# A minibinder against a Micromonospora flavin reductase

A phenylalanine juts from a helix of the target, a flavin reductase from Micromonospora, and a 94-residue helical minibinder gathers nonpolar side chains around its ring. All structures and outcomes here are computed, and none has been checked by experiment.

Target sequence: MPRRHLPMRPAWLCRVCAAQWPCPAAQLDLPTEFHGHTVALAFYLAALMHEAMDDMYRLGGRPDPAAMHARFLGWLSPTRQSRGTERPPTLPEFRQNRP

Starting binder: MSFKEKRKKLKKKLSEAKEEFMKETKKNPDSRDANYLAGAVIHLFNAILGVGRFSKELVLNYAQKSKRYLEKLPGKSYVKDLEKIIEEIKEILK

Folding the sequences together gives this model.
């Protein structure tokens, strides 16, 4: 049974591959786990980003908010444009809010 | 009240408002309104996280971005609740 790519706190490394979480495998797995519901996934990741920043502050660090946003949310792809369907803005502002 | 307590109170208020909008997003999970609401909520999370940690200017920047998303949404109760959180952040930073 393959192990899921979950974070280990407080370091927020992937328990499987030791990369910073969300690791590349988690970035492939999470959209499937959320059935393509990007809004729900974004809420989940934003909550985890805040937990990670709280952990880093507790340990004496000063995490850069733009870097944390890019790490946790910046990889979320805009949905593919539907042909002939007008779409509201997707979450690209999170990717473009880097300082 | 300490900034840690203020952040905790604000996060609780956001979580309560989040329950109402999660019902809306389940009905139409990637609709226009769901996407604007996600943008509003995520920027508001960032503002709350920054109370007492980031510069006042950066916190207010996140709060203003959240407000811009909310202005695109109909005036539902959870939108009004999110706007109240934004105003509370502004008061804290005065």
């Amino acid at each position: 049974m393959p192990r899921r790519h979950l974070p280990m706190r407080p370091a927020w490394l992937c328990r499987v591959c030791a990369a910073q979480w969300p690791c590349p495998a988690a970035q492939l797995d999470l959209p499937t786990e959320f059935h393509g519901h990007t809004v729900a996934l974004a809420f989940y990741l934003a909550a985890l980003m805040h937990e990670a920043m709280d952990d880093m502050y507790r340990l004496g660090g000063r995490p850069d908010p733009a870097a944390m946003h890019a790490r946790f949310l910046g990889w979320l792809s805009p949905t593919r444009q539907s042909r002939g369907t007008e779409r509201p803005p997707t979450l690209p502002e999170f990717r473009q809010n880097r300082p | 009240m300490s900034f840690k307590e203020k952040r905790k109170k604000l996060k609780k208020k956001l979580s309560e408002a989040k329950e109402e909008f999660m019902k809306e997003t389940k009905k139409n999970p990637d609709s226009r309104d769901a996407n604007y609401l996600a943008g509003a909520v995520i920027h508001l999370f960032n503002a709350i996280l920054g109370v007492g940690r980031f510069s006042k200017e950066l916190v207010l920047n996140y709060a203003q971005k959240s407000k811009r998303y909310l202005e695109k949404l109909p005036g539902k109760s959870y939108v009004k609740d999110l706007e109240k959180i934004i105003e509370e952040i502004k008061e804290i930073l005065k």

That phenylalanine is target F43, met by binder F21 and M22 from helix 1 and A38 and V41 from helix 2. Helix 2 continues past target H50 and M53, and the following loop reaches target D54 and Y57. Each step makes one substitution in the parent sequence, meaning the best binder so far.

## Helix 2 beside target H50

Step 1 is F45->R, and predicted affinity is lower. The binder's phenylalanine rests against target A46 and H50, with a backbone hydrogen bond to the histidine. The arginine variant cannot be placed reliably on the target, so its contacts are unknown.

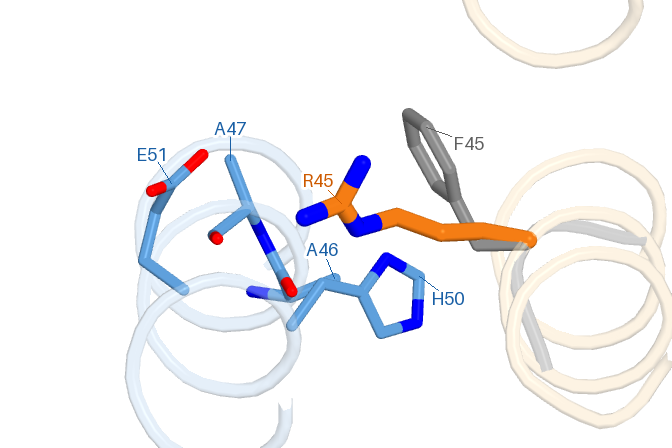
F45->R laid onto the parent's pose, with the old side chain gray, the new one orange, and target A46, A47, H50 and E51 blue. These views use one predicted model apiece and draw its polar contacts as dashes; the text counts only contacts that most of the models share.

In step 2, L49->V is expected to reduce affinity. Binder L49 lies against target H50 and M53. Valine is shorter and less suited to a helix, either of which could matter, but there is no trustworthy model of the variant complex to consult.

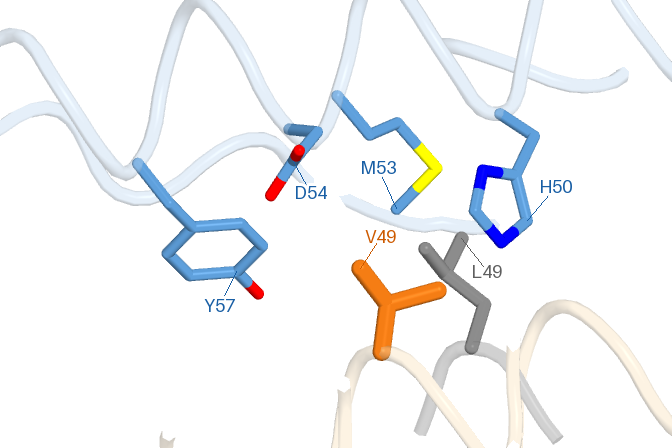
L49->V beside target H50, M53, D54 and Y57.

With F45->N in step 3, computed binding goes down. A small amide is probably a poor replacement for the ring that covers target A46 and H50, although the variant's position is too uncertain to show this.

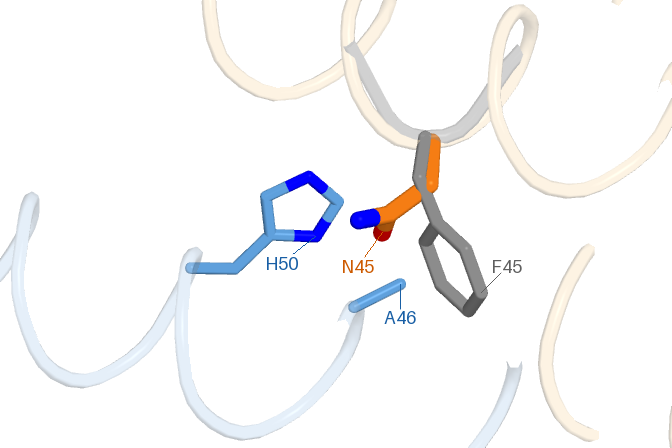
F45->N laid onto the parent's pose, with target A46 and H50.

## Helix 3 and the early turns of helix 2

Step 4, Y69->K, leaves predicted affinity about the same. The tyrosine on binder helix 3 only grazes target E93, and lysine finds no lasting partner. Contacts appear elsewhere, including binder I42 with target L73, without a net benefit, so the parent sequence keeps tyrosine.

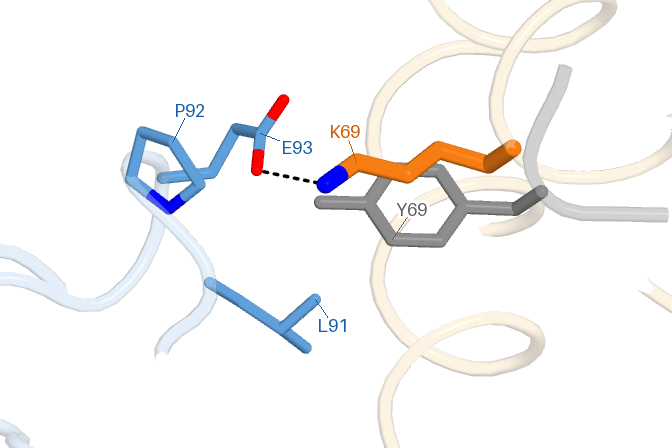
Y69->K near target L91, P92 and E93.

A34->V, in step 5, is predicted to be harmful. Binder A34 makes only glancing contact with target V39, and the variant has no dependable docking. Crowding or valine's weaker helix preference could be responsible, but the contacts do not settle it.

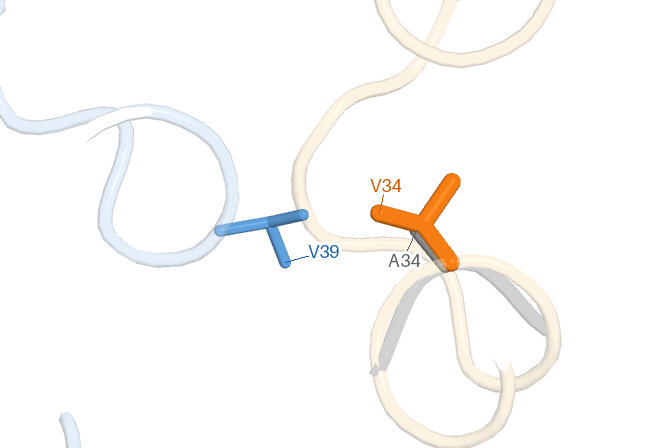
A34->V laid onto the parent's pose, next to target V39.

Step 6 makes G39->D, and predicted binding is stronger. The glycine scarcely reaches target F94, whereas aspartate forms salt bridges with target R80 and R83. Pairing a carboxylate with these arginines is the likely benefit. The binder also shifts, bringing its F21 against target V39 and its D30 into a hydrogen bond with target T38. D39 joins the parent sequence.

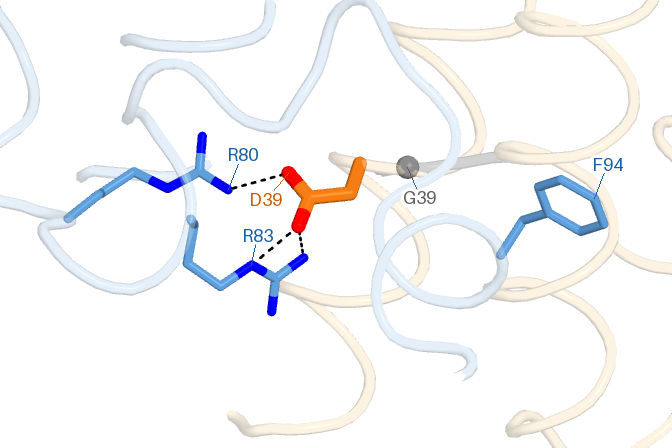
G39->D with target R80, R83 and F94.

## Charged contacts along the interface

In step 7, R53->S makes predicted affinity much lower. Binder R53, in the loop after helix 2, forms a salt bridge with target D54 and leans on target Y57. Serine has neither the charge nor the length for those roles, which may be why no convincing complex emerges.

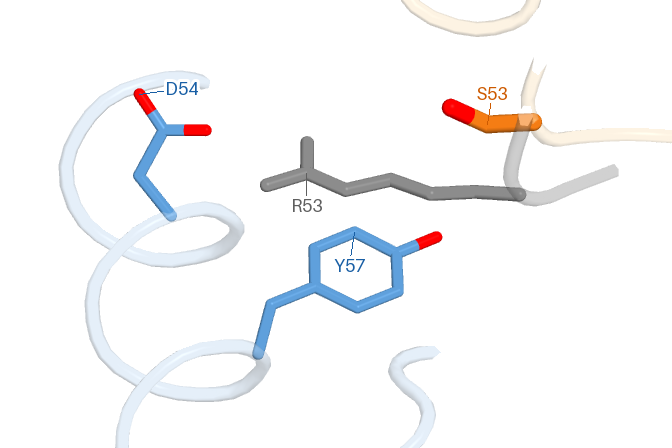
R53->S beside target D54 and Y57.

Computed binding goes down sharply with D39->F in step 8. The binder gives up its salt bridges to target R80 and R83 and has no reliable placement. Since even glycine allows a docked complex, the bulky ring probably adds a cost beyond the missing charge.

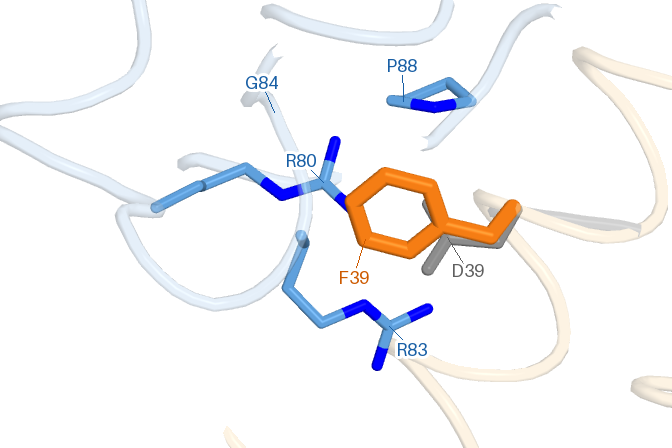
D39->F laid onto the parent's pose, with target R80, R83, G84 and P88.

Step 9, L49->K, gives weaker predicted binding. Lysine keeps leucine's contact with target H50, loses target M53 and forms a salt bridge with target D54. As the binder shifts, its K11 loses a bridge to that same aspartate. The apparent result is one ion pair traded for another, at the price of nonpolar packing.

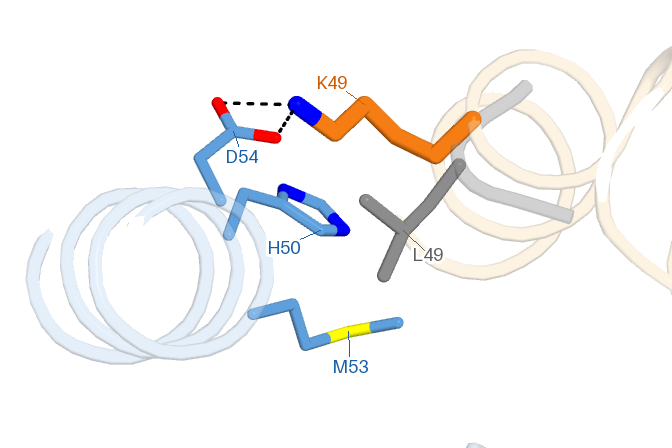
L49->K with target H50, M53 and D54.

R53->N is expected to reduce affinity in step 10. Asparagine can form hydrogen bonds, but it is neutral and short, so it presumably cannot replace arginine against target D54 and Y57. How this variant would sit is unresolved.

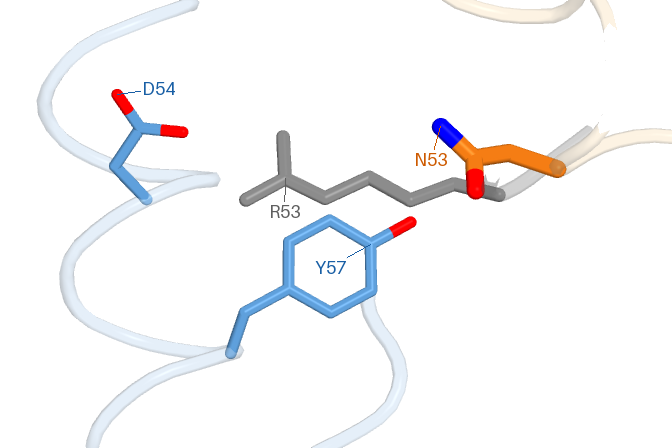
R53->N near target D54 and Y57.

## Around target Y57, P65 and H69

Step 11, F54->V, is predicted to be harmless, with no clear gain. The ring in the binder's loop touches target M53, Y57 and P65, while valine retains only Y57. A shift brings binder I42 against target F43 and L73 and lets binder N35 hydrogen-bond to target T38, perhaps compensating. The parent sequence keeps F54.

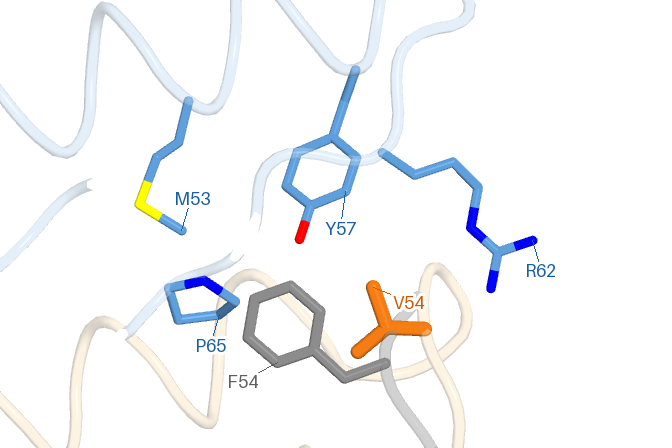
F54->V among target M53, Y57, R62 and P65.

For F54->I in step 12, predicted affinity is lower. Isoleucine also retains only target Y57, so local contacts do not separate it from valine. The difference may lie in how the binder resettles: its I42 gains target L73 but loses target A42, and its D30 loses a hydrogen bond to target H37.

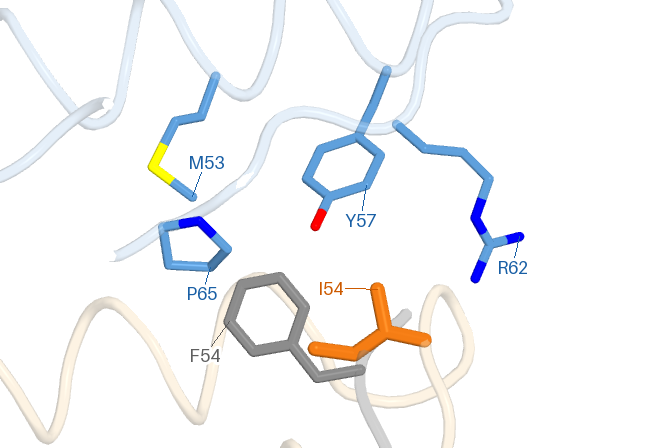
F54->I among target M53, Y57, R62 and P65.

Step 13 is N46->L, and computed binding goes up substantially. The asparagine on binder helix 2 only brushes target M49 and H69, whereas leucine settles against both. A nonpolar side chain plausibly suits the methionine and the histidine ring better than an amide that must shed water. Binder I42 moves from target A42 and A46 to L73, and binder K11 loses its bridge to target D54. L46 is carried forward alongside D39.

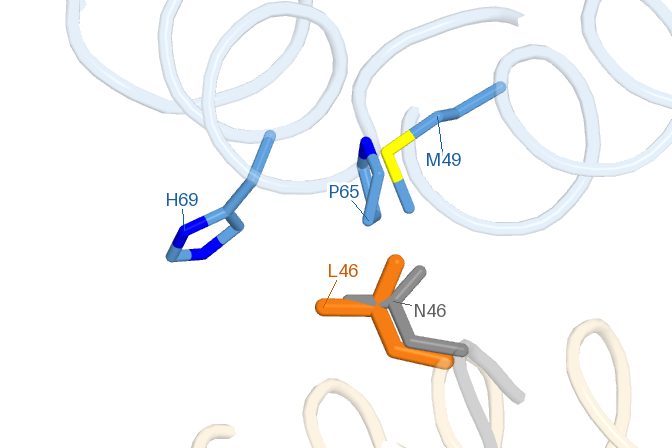
N46->L with target M49, P65 and H69.

In step 14, R53->I leaves predicted binding far weaker. Isoleucine preserves the contact with target Y57 but cannot pair with target D54, and packing rearranges elsewhere. Taken with the serine and asparagine variants, this suggests that arginine's charge matters and that touching the tyrosine is not enough.

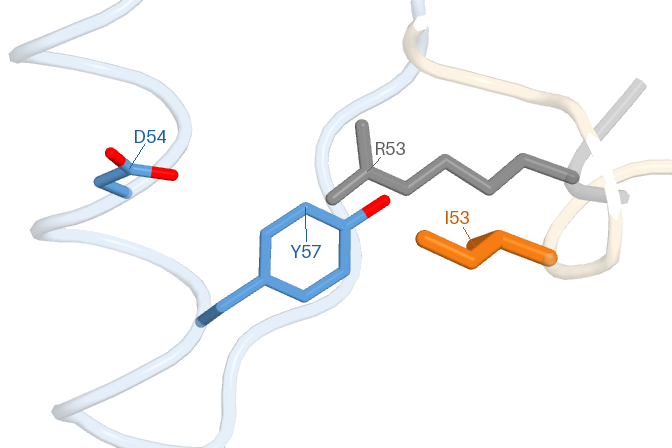
R53->I beside target D54 and Y57.

## The target helix from V39 to H50

F21->I, in step 15, is predicted to be harmful. The ring on binder helix 1 spans target V39 and F43, while isoleucine reaches only F43. The binder shifts and its M22 also leaves target F43. New contacts from binder L14, T25 and P29 apparently fail to make up the difference.

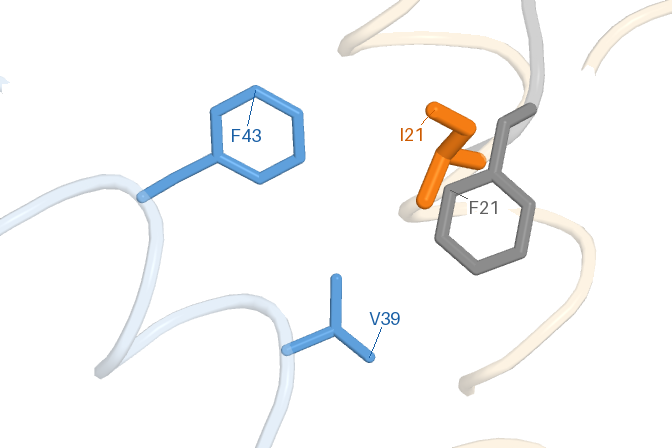
F21->I with target V39 and F43.

Step 16 makes F45->R in the current parent sequence, and predicted affinity is much higher. By now the binder's phenylalanine touches only target A46. Arginine stretches along target A46, A47 and H50 and hydrogen-bonds to the histidine. In the shifted complex, binder K11 regains its bridge to target D54, and binder T25 meets target V39 and F43, though some other packing there is lost.

The same substitution lowers predicted affinity in step 1. The two parents differ by D39 and L46, which may seat helix 2 where arginine becomes useful, although neither can be singled out. R45 enters the parent sequence.

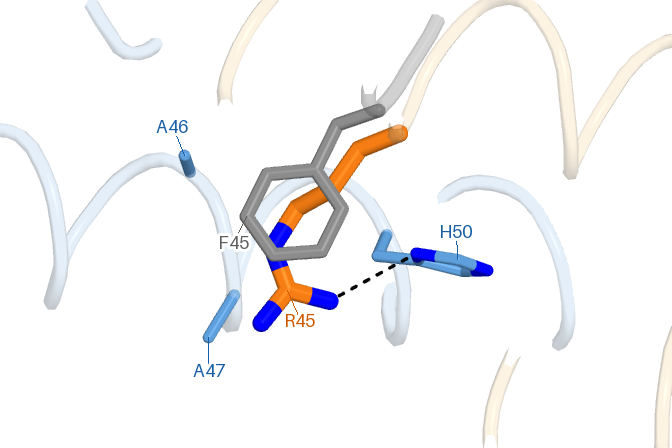
F45->R alongside target A46, A47 and H50.

## Near target R80 and the following loop

With Y69->L in step 17, computed binding goes down. Binder Y69 now rests on target E86, and leucine holds no steady contact. The binder shifts, separating its T25 from target V39 and F43 and its P29 from target H37, so the tyrosine may help maintain the overall orientation.

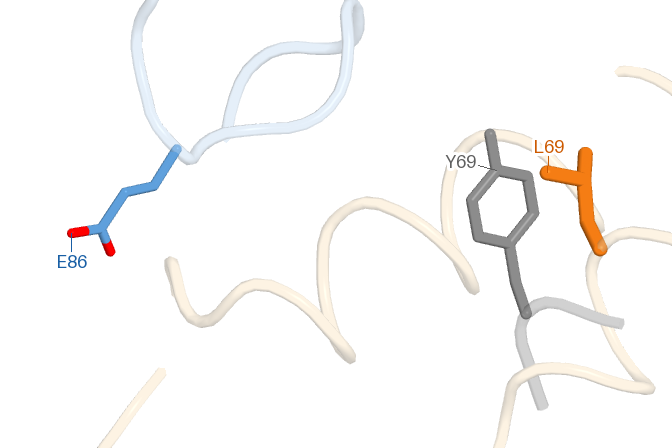
Y69->L near target E86.

Step 18, Y69->I, is expected to reduce affinity. Contact with target E86 disappears again, along with the packing of binder T25 and the bridge from binder K11 to target D54. Lysine's neutral result in step 4 may reflect an earlier arrangement in which the tyrosine has little contact to lose.

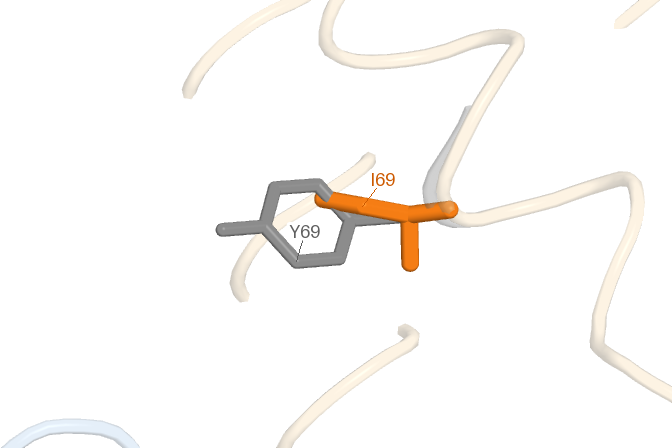
Y69->I with the parent binder laid onto the new pose and no target residue close enough to draw.

In step 19, N35->S leaves predicted binding essentially unchanged. Binder N35 touches target V39 and R83 and hydrogen-bonds to target R80, while serine merely skims V39. Those contacts seem to add little, as can happen when water competes for a polar group. The parent sequence keeps N35.

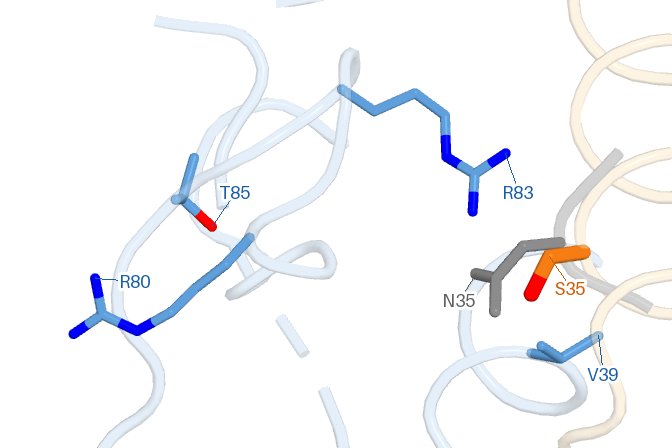
N35->S with target V39, R80, R83 and T85.

## The interface as a whole

The best design is the one from step 16, carrying G39->D + F45->R + N46->L. Its predicted affinity is much higher than that of the starting binder, and its interface is modelled with confidence.

Final binder: MSFKEKRKKLKKKLSEAKEEFMKETKKNPDSRDANYLADAVIHLRLAILGVGRFSKELVLNYAQKSKRYLEKLPGKSYVKDLEKIIEEIKEILK

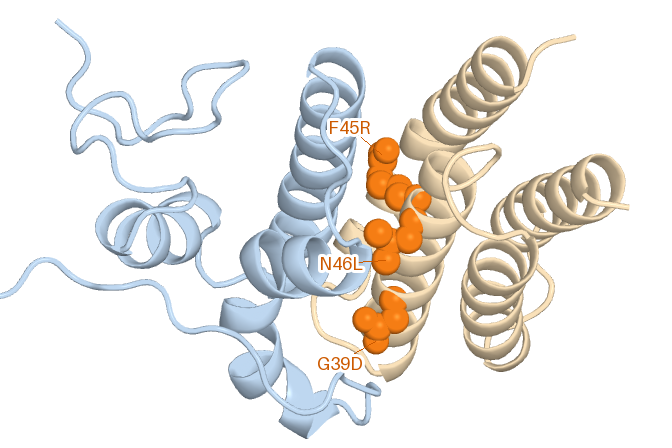
The whole final complex, with the target pale blue, the binder pale orange, and side chains that differ from the start as orange spheres.

The predictions favor a nonpolar center flanked by complementary charges. On one side, binder position 39 is best as aspartate, facing target R80. On the other, binder position 53 is best as arginine, pairing with target D54 and lying against Y57. Between them, the models prefer leucine at binder position 46 for target M49 and H69, and at position 49 for target H50 and M53. Aromatic binder F21 helps enclose target F43.

Other preferences depend on context. With binder D39 and L46 present, the predictions favor arginine at position 45, reaching target H50, and tyrosine at position 69, reaching target E86. Binder position 35 tolerates serine, and position 54 tolerates valine but not isoleucine, in the backgrounds tried.

In the binder, the predictions argue against neutral replacements for R53, a bulky ring at 39, valine or lysine at 49, asparagine at 45, and beta-branched residues at 21, 34 and 69. A new salt bridge looks most useful when it leaves existing packing and ion pairs intact, and a substitution's predicted value can change once the binder sits differently on the target.